# Minibinder mutations against a Mesorhizobium LprI domain protein

## The target and its site

The target was a lysozyme inhibitor LprI N-terminal domain-containing protein from an unclassified Mesorhizobium, possibly only one domain of it. Its site combined a helix bearing an exposed phenylalanine, short stretches of strand, and several loops.

Target sequence: MCSSDLNYTALLKRLDALAGKALRDDQSDFIAYRDQIAGFNESSPKNQQTFDLGEFLRDRATFLSGIRKPPDAGLIGTWSSVRGSVDIKAVGGGKVEISEDVVSNPVSGSGSCEIDGTVEERNTLRLVDRAFDNDNPTGFVFTFRRDGDALVVQQSGAGKDGRSEPLSCGANGHADGTFFLTEKK

Starting binder, 90 residues: LSKSTIFAIIRPYLIPLLKYALKKLKEIREKVKKMGNKKLERAVDKMIDNTEKMIDLAENQPASFEIAIQFIKEHLEELISDWENVKPYV

Predicted structure:
Amino acid sequence: MCSSDLNYTALLKRLDALAGKALRDDQSDFIAYRDQIAGFNESSPKNQQTFDLGEFLRDRATFLSGIRKPPDAGLIGTWSSVRGSVDIKAVGGGKVEISEDVVSNPVSGSGSCEIDGTVEERNTLRLVDRAFDNDNPTGFVFTFRRDGDALVVQQSGAGKDGRSEPLSCGANGHADGTFFLTEKK
Amino acid sequence: LSKSTIFAIIRPYLIPLLKYALKKLKEIREKVKKMGNKKLERAVDKMIDNTEKMIDLAENQPASFEIAIQFIKEHLEELISDWENVKPYV
Repeated sequence: MCSSDLNYTALLKRLDALAGKALRDDQSDFIAYRDQIAGFNESSPKNQQTFDLGEFLRDRATFLSGIRKPPDAGLIGTWSSVRGSVDIKAVGGGKVEISEDVVSNPVSGSGSCEIDGTVEERNTLRLVDRAFDNDNPTGFVFTFRRDGDALVVQQSGAGKDGRSEPLSCGANGHADGTFFLTEKK
Repeated sequence: LSKSTIFAIIRPYLIPLLKYALKKLKEIREKVKKMGNKKLERAVDKMIDNTEKMIDLAENQPASFEIAIQFIKEHLEELISDWENVKPYV
């Protein structure tokens, strides 16, 4: 049991029920990824590239210690999970810039999504997934909204050409997730 | 045939193919950089990253390592999907 476990327990007491449940799920995912790294390192006895388990654990502790109870409302900030982050910042003119960078598996780095755009500031932000020209929606939409102490990102829609993932995502990538307000470093 | 046996058979062919693909992707990256399309540039960068990860896994893991095989499969699926999306524009 390390300091990240103590921080995790304290966070569950401070966050609301939805965010607390999501953090438990995020912790379960972290444990599974930790075990994947350990298994990978044990199975690679030659002088091969290995994952730095210590750094993974330290990064987790930093993440947990950085989680803050958010203001009652608003989407501005850096919102993080074991899979990555969403940055939302004001850019003037009543608009915000959204940047999401996540992976489906942080150990392999596969199933990546890199999403950004500038939209009108609202309680629910909507980004349309578009082909590499601005006039061709792919059929997928991303929404960003608060649910209490968490940011919830939802991917919806279906590809116009039978595409199973948004263009902003690789195969098996998905933008969905629940993210926690974290302290900037 | 087990996954590790198949990987051992394929590995000597996969590594040169991936290195050739990486060379071509870097050439495409330079072309795309000149076009000024940031979204397309990021997609090509993802393809390069996926290809580099597959090369690292294929060169540096024993053929019998099932987790490395699964990770290579995941990155290859992503590379193929990304290429289908990118190729009309390059």

None of these designs was made or assayed, and all structures and outcomes are computed predictions.

The starting binder faced the target with helices 2 and 3 and the loops leading into them. Each round mutated the reference, meaning the best design so far, and was compared with it. Mutations were carried forward only when a new reference was adopted.

## Binder helices 1 and 3

In round 1, I67->V ranked level with the reference. Near the start of binder helix 3, isoleucine and valine both lay against target F40. Valine is one carbon smaller but still branched and nonpolar, which apparently sufficed beside the ring.

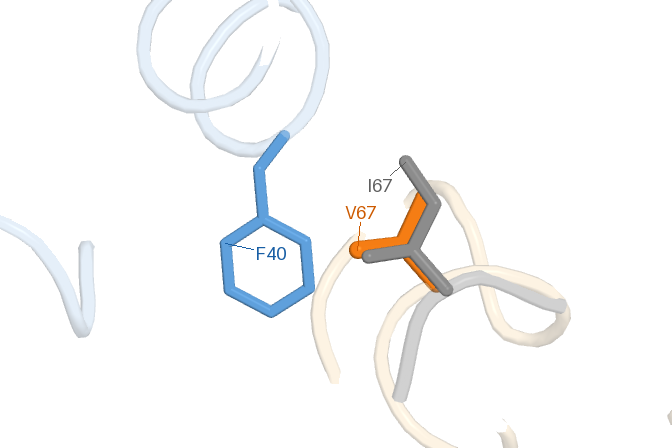
I67->V beside target F40, with the old side chain gray, the new one orange and target residues blue. Here and below, any dashes link polar atoms that lie close in one sampled model; the text goes by what most predictions agree on, which may be fewer bonds.

K31->A, in round 2, made no appreciable difference to the prediction. Neither residue at this helix 1 position kept any contact with the target, so removing the charge cost no interaction.

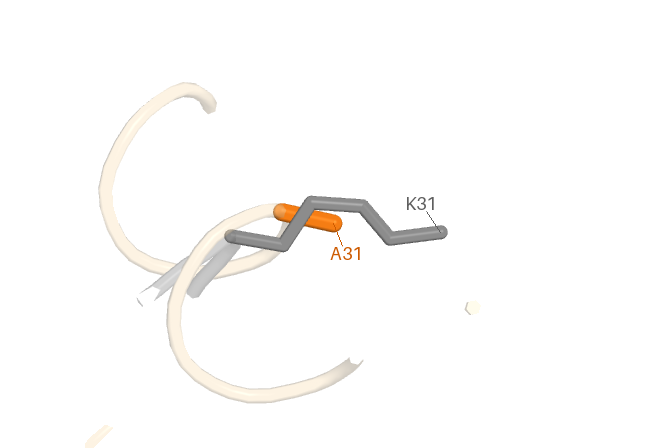
K31->A, with no target residue near enough to draw.

Round 3 tried Y89->F, which ranked about the same. At the end of binder helix 3, either ring rested on target F132, suggesting that the tyrosine hydroxyl added little in this design.

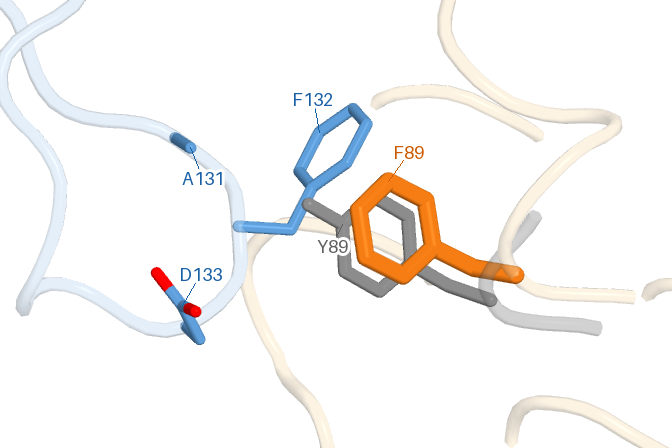
Y89->F with target A131, F132 and D133.

E78->K came out far behind in round 4. From the middle of binder helix 3, E78 had hydrogen-bonded to the backbone of target G111 and S112 and to the S112 side chain, while lying against G170. With lysine, the complex could not be modelled with confidence, so no new contacts could be described. A carboxylate accepts hydrogen bonds from backbone amides and hydroxyls, and a positively charged lysine probably could not take over that role.

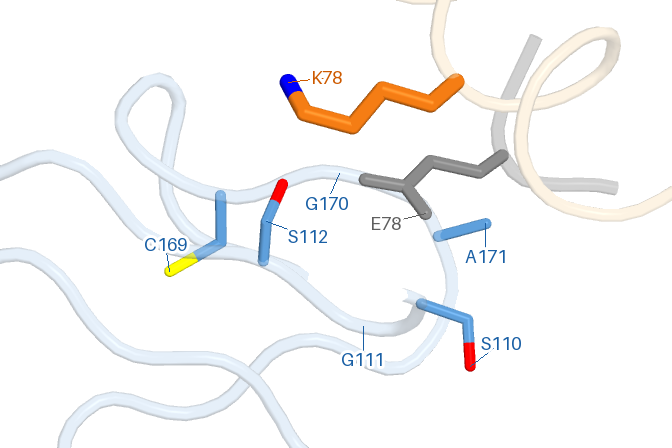
E78->K with target S110, G111, S112 and C169 to A171.

In round 5, K19->E left the ranking essentially unchanged. This helix 1 position made no lasting target contact with either charge. Binder A63 and S64 gained contacts with target S43 and F40, respectively, to no evident benefit.

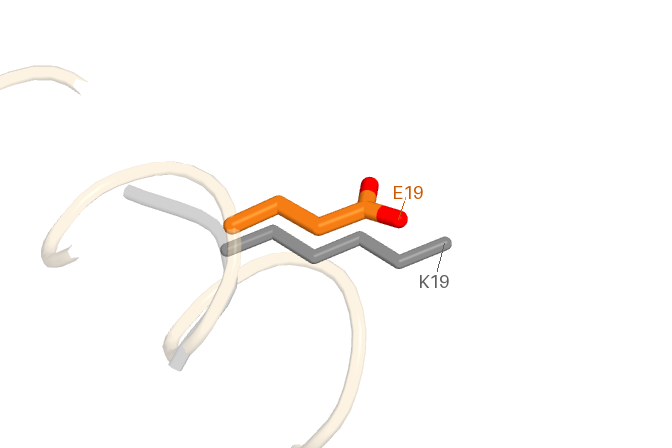
K19->E, with no target residue within drawing range.

## The target strand and its neighboring loops

K39->E + E78->D ranked worse in round 6. On binder helix 2, E39 still touched target F132 but lacked the lysine's hydrogen bond to the R130 backbone. D78 retained the target G111 bond and G170 contact and added a bond to the A171 backbone, but lost both bonds to S112. Aspartate may have been too short despite keeping the charge, although the effects of the two mutations could not be separated.

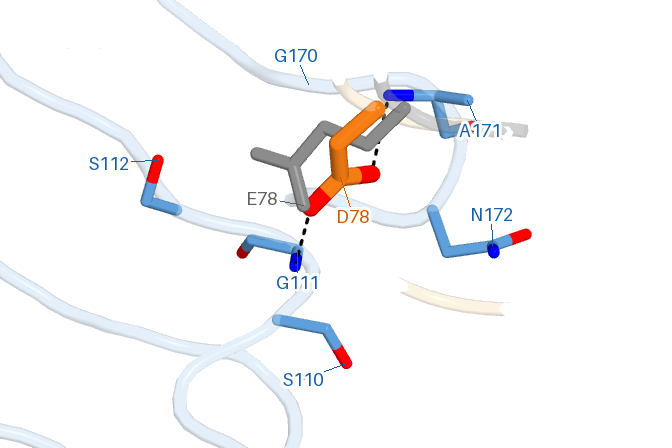
E78->D with target S110 to S112 and G170 to N172.

Round 7 combined I67->D + N85->I and fell behind the reference. Binder D67 remained against target F40, placing a charge beside a nonpolar ring. Late in helix 3, I85 touched target F132, giving up the asparagine's hydrogen bond to R163 and contact with L167. Binder F71 reached target F40, but binder V86 and Y89 left F132, and binder E74 lost its bond to target S108. Either mutation could have caused the decline.

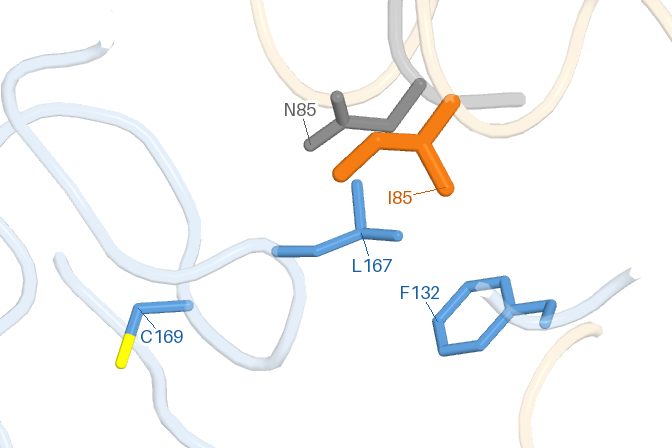
N85->I with target F132, L167 and C169, the old binder overlaid on the new pose.

With K46->R + F65->S, round 8 came out ahead and supplied a new reference. On binder helix 2, K46 had only grazed the target, whereas R46 hydrogen-bonded to the target S168 backbone and lay against C169 and G170. In the binder loop, S65 largely gave up the phenylalanine's packing on target F40 and S43. Binder R42, F71 and N85 gained contacts with target E114, Q36 and F132, respectively. Arginine's reach and multiple hydrogen-bond donors offered a plausible explanation, but neither mutation was tried alone.

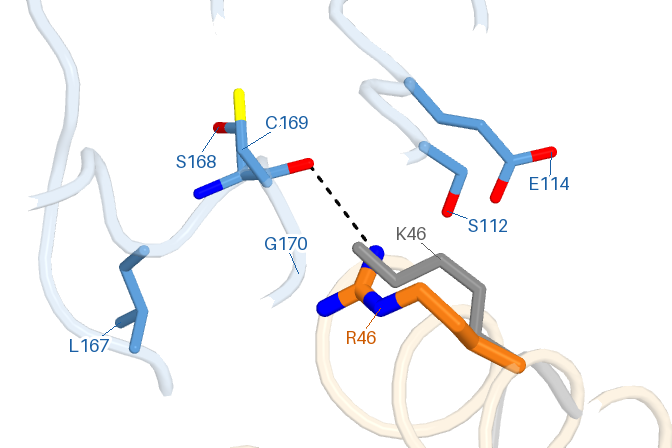
K46->R with target S112, E114 and L167 to G170.

D82->Y, in round 9, ranked better and became the reference. Binder D82, on helix 3, had scarcely reached target G170. Tyrosine lay against target C169 and G170 and hydrogen-bonded to the S112 side chain and the backbone of S112 and G170. Its ring and hydroxyl seemed to bridge a gap between strand and loop.

Nearby, binder E78 gained packing on target S110 and G111, and binder R46 traded its S168 bond and G170 contact for a salt bridge with target E114. Binder Q61 lost a bond to target T50.

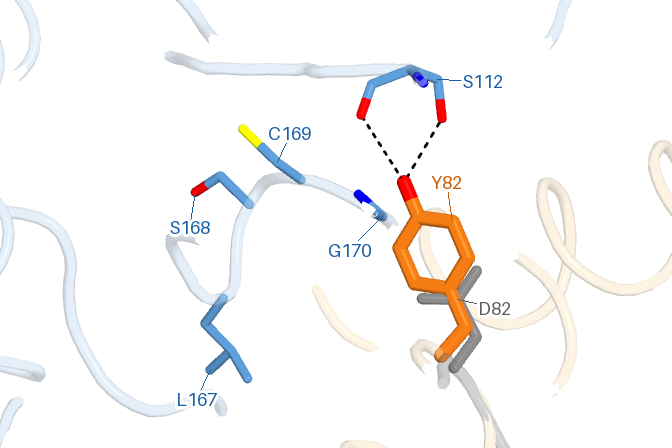
D82->Y with target S112 and L167 to G170.

## The binder loop near target F40

Round 10, Q61->I, ranked alongside the reference. Isoleucine kept this binder loop position against target F40 but could not reproduce the glutamine's hydrogen bond to S44, and binder R42 lost its packing on target E114. Neither contact appeared essential.

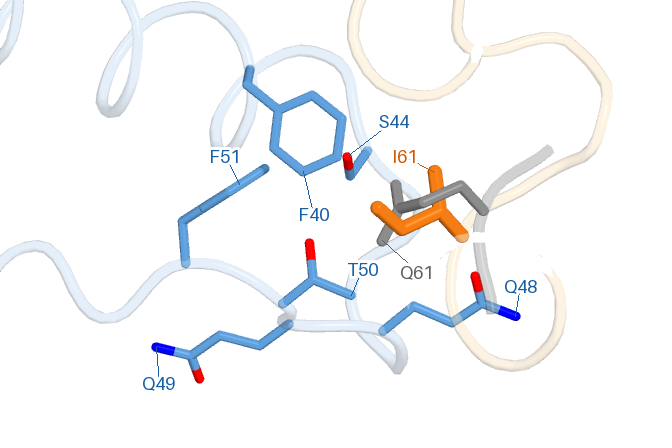
Q61->I with target F40, S44 and Q48 to F51.

Q61->Y came out neither ahead nor behind in round 11. Tyrosine also gave up the bond to target S44, while spreading across F40, Q49 and F51. Binder N60 gained a contact with target Q49, and binder I67 with target Q36. The broader contact brought no predicted advantage, suggesting a permissive position.

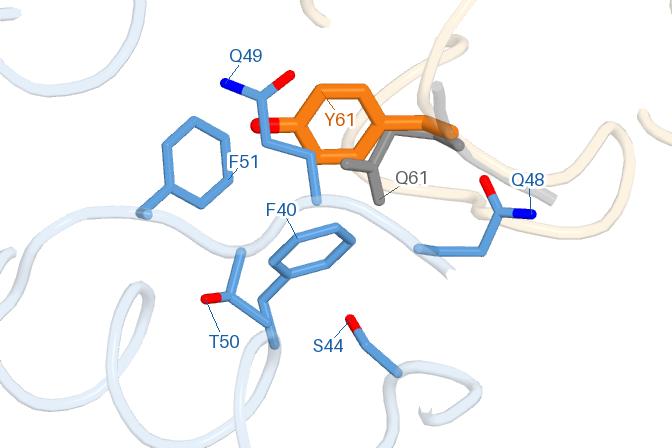
Q61->Y with target F40, S44 and Q48 to F51.

## Helix 3 against the serine and glycine residues

In round 12, E74->I + H75->Y ranked worse. Binder E74 had hydrogen-bonded to target N105, S108 and S110, whereas isoleucine only brushed S110. Binder Y75 preserved the histidine's bond to the target S108 backbone but packed on S108 instead of S110. Binder K53 gained a bond to that same backbone, and binder E78 lost its packing on target G111. Removing a carboxylate from this polar loop was a likely cause, though the tyrosine may have contributed.

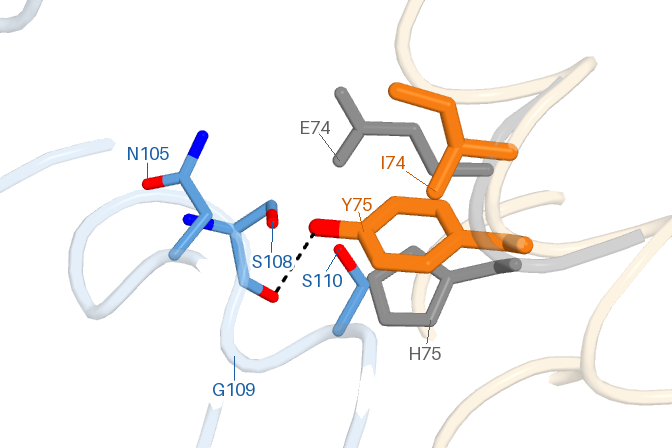
E74->I + H75->Y with target N105, S108, G109 and S110.

Y82->N, in round 13, placed behind the reference. Binder N82 made only glancing contact with target C169 and G170 and none of the tyrosine's hydrogen bonds. Binder E78 lost its packing on target S110 and G111 and its bond to the S112 backbone, although binder R46 gained bonds to the backbone of target L167 and S168. Like aspartate before it, asparagine was probably too short to span the gap.

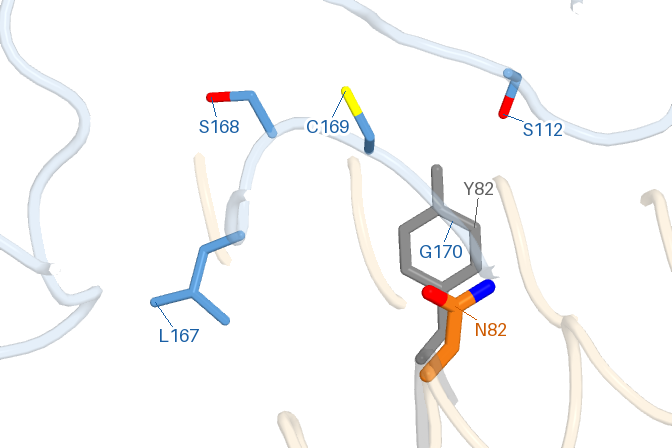
Y82->N with target S112 and L167 to G170.

## Around the rim of the interface

The ranking held steady with D56->S in round 14. On binder helix 2, aspartate had only skimmed target T50, and serine kept no regular contact, so there was little to lose.

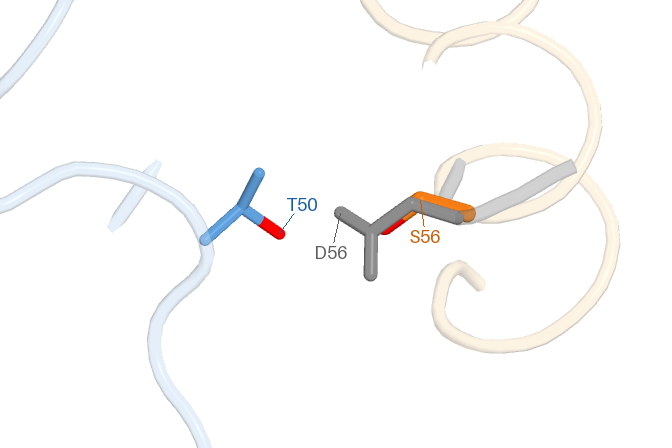
D56->S near target T50.

Round 15 introduced Y89->H, which ranked on a par with the reference. Binder H89 lay against target F132 and D133 just as tyrosine had. Together with the earlier phenylalanine, this suggested that several flat rings could serve here.

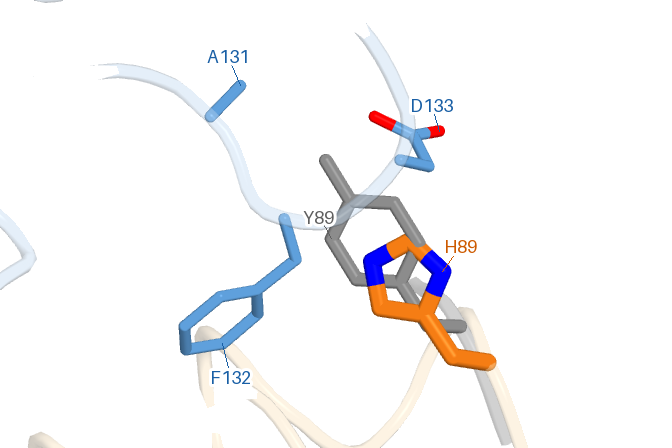
Y89->H with target A131, F132 and D133.

K53->Q + P62->T came out roughly even in round 16. On binder helix 2, both lysine and glutamine were marginal near target S108. In the binder loop, T62 kept the proline's contact with target P45 and added packing and a backbone hydrogen bond to S44. Binder R46 exchanged its salt bridge with target E114 for interactions with G109 and S112, and binder Q61 left target F40. The gains and losses may have offset each other.

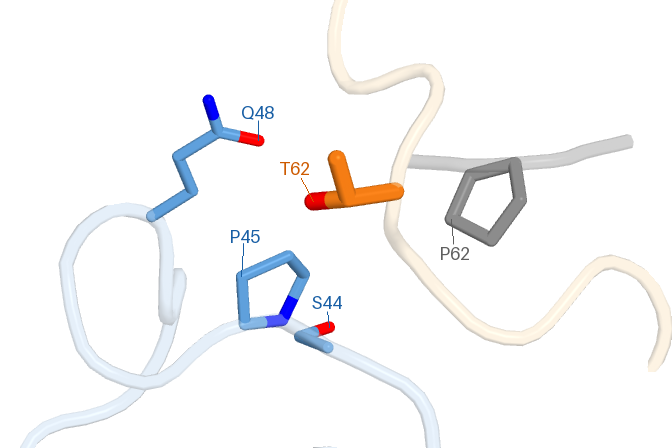
P62->T with target S44, P45 and Q48, the old binder overlaid on the new pose.

In round 17, S65->N ranked better and was adopted as the reference. Serine in this binder loop had hardly touched target F40, whereas asparagine hydrogen-bonded to its backbone and lay against S43. Binder I67 gained packing on target G39, and binder A68 and F71 on target F40. The longer amide may have helped seat the loop and the start of helix 3 against the target helix.

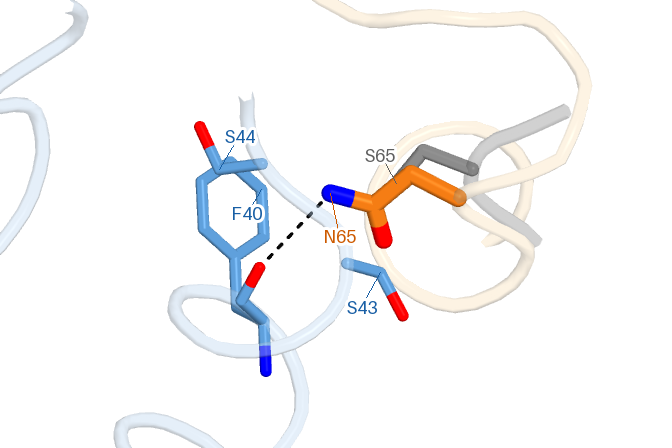
S65->N with target F40, S43 and S44.

## What the target wants from a binder

The best design carried K46->R + F65->N + D82->Y relative to the start. It ranked far better than the starting binder, and its interface was predicted with confidence.

Final binder sequence: LSKSTIFAIIRPYLIPLLKYALKKLKEIREKVKKMGNKKLERAVDRMIDNTEKMIDLAENQPASNEIAIQFIKEHLEELISYWENVKPYV

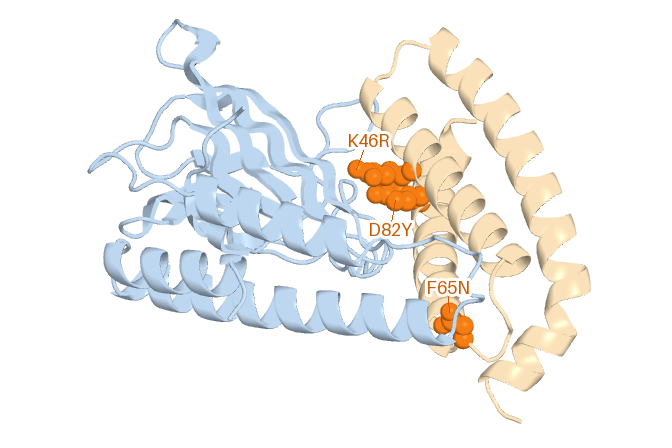
The final complex, with the target pale blue, the binder pale orange and side chains differing from the start as orange spheres.

The predictions favored a polar center between two aromatic patches. In the center, binder E78 hydrogen-bonded to target G111 and S112, and binder Y82 supplied a long ring with a hydroxyl reaching target S112 and G170. Less directly, since they changed only in paired mutations, the results supported binder E74 at the serine-rich loop, R46 near target E114 and N85 near target R163.

Around target F40, the predictions favored asparagine over serine at binder position 65, beside nonpolar packing from binder I67, A68 and F71. Target F132 was covered by binder K39, L40, A43, N85 and Y89, and all three rings tried at binder position 89 served similarly. Binder positions 19, 31, 56 and 61 tolerated the substitutions tried.

The predictions argued most clearly against lysine at binder position 78 and short side chains at 82. With less certainty, they also disfavored shortening binder E78, placing a charge at 67, or replacing the hydrogen-bonding side chains at 74 and 85 with nonpolar ones.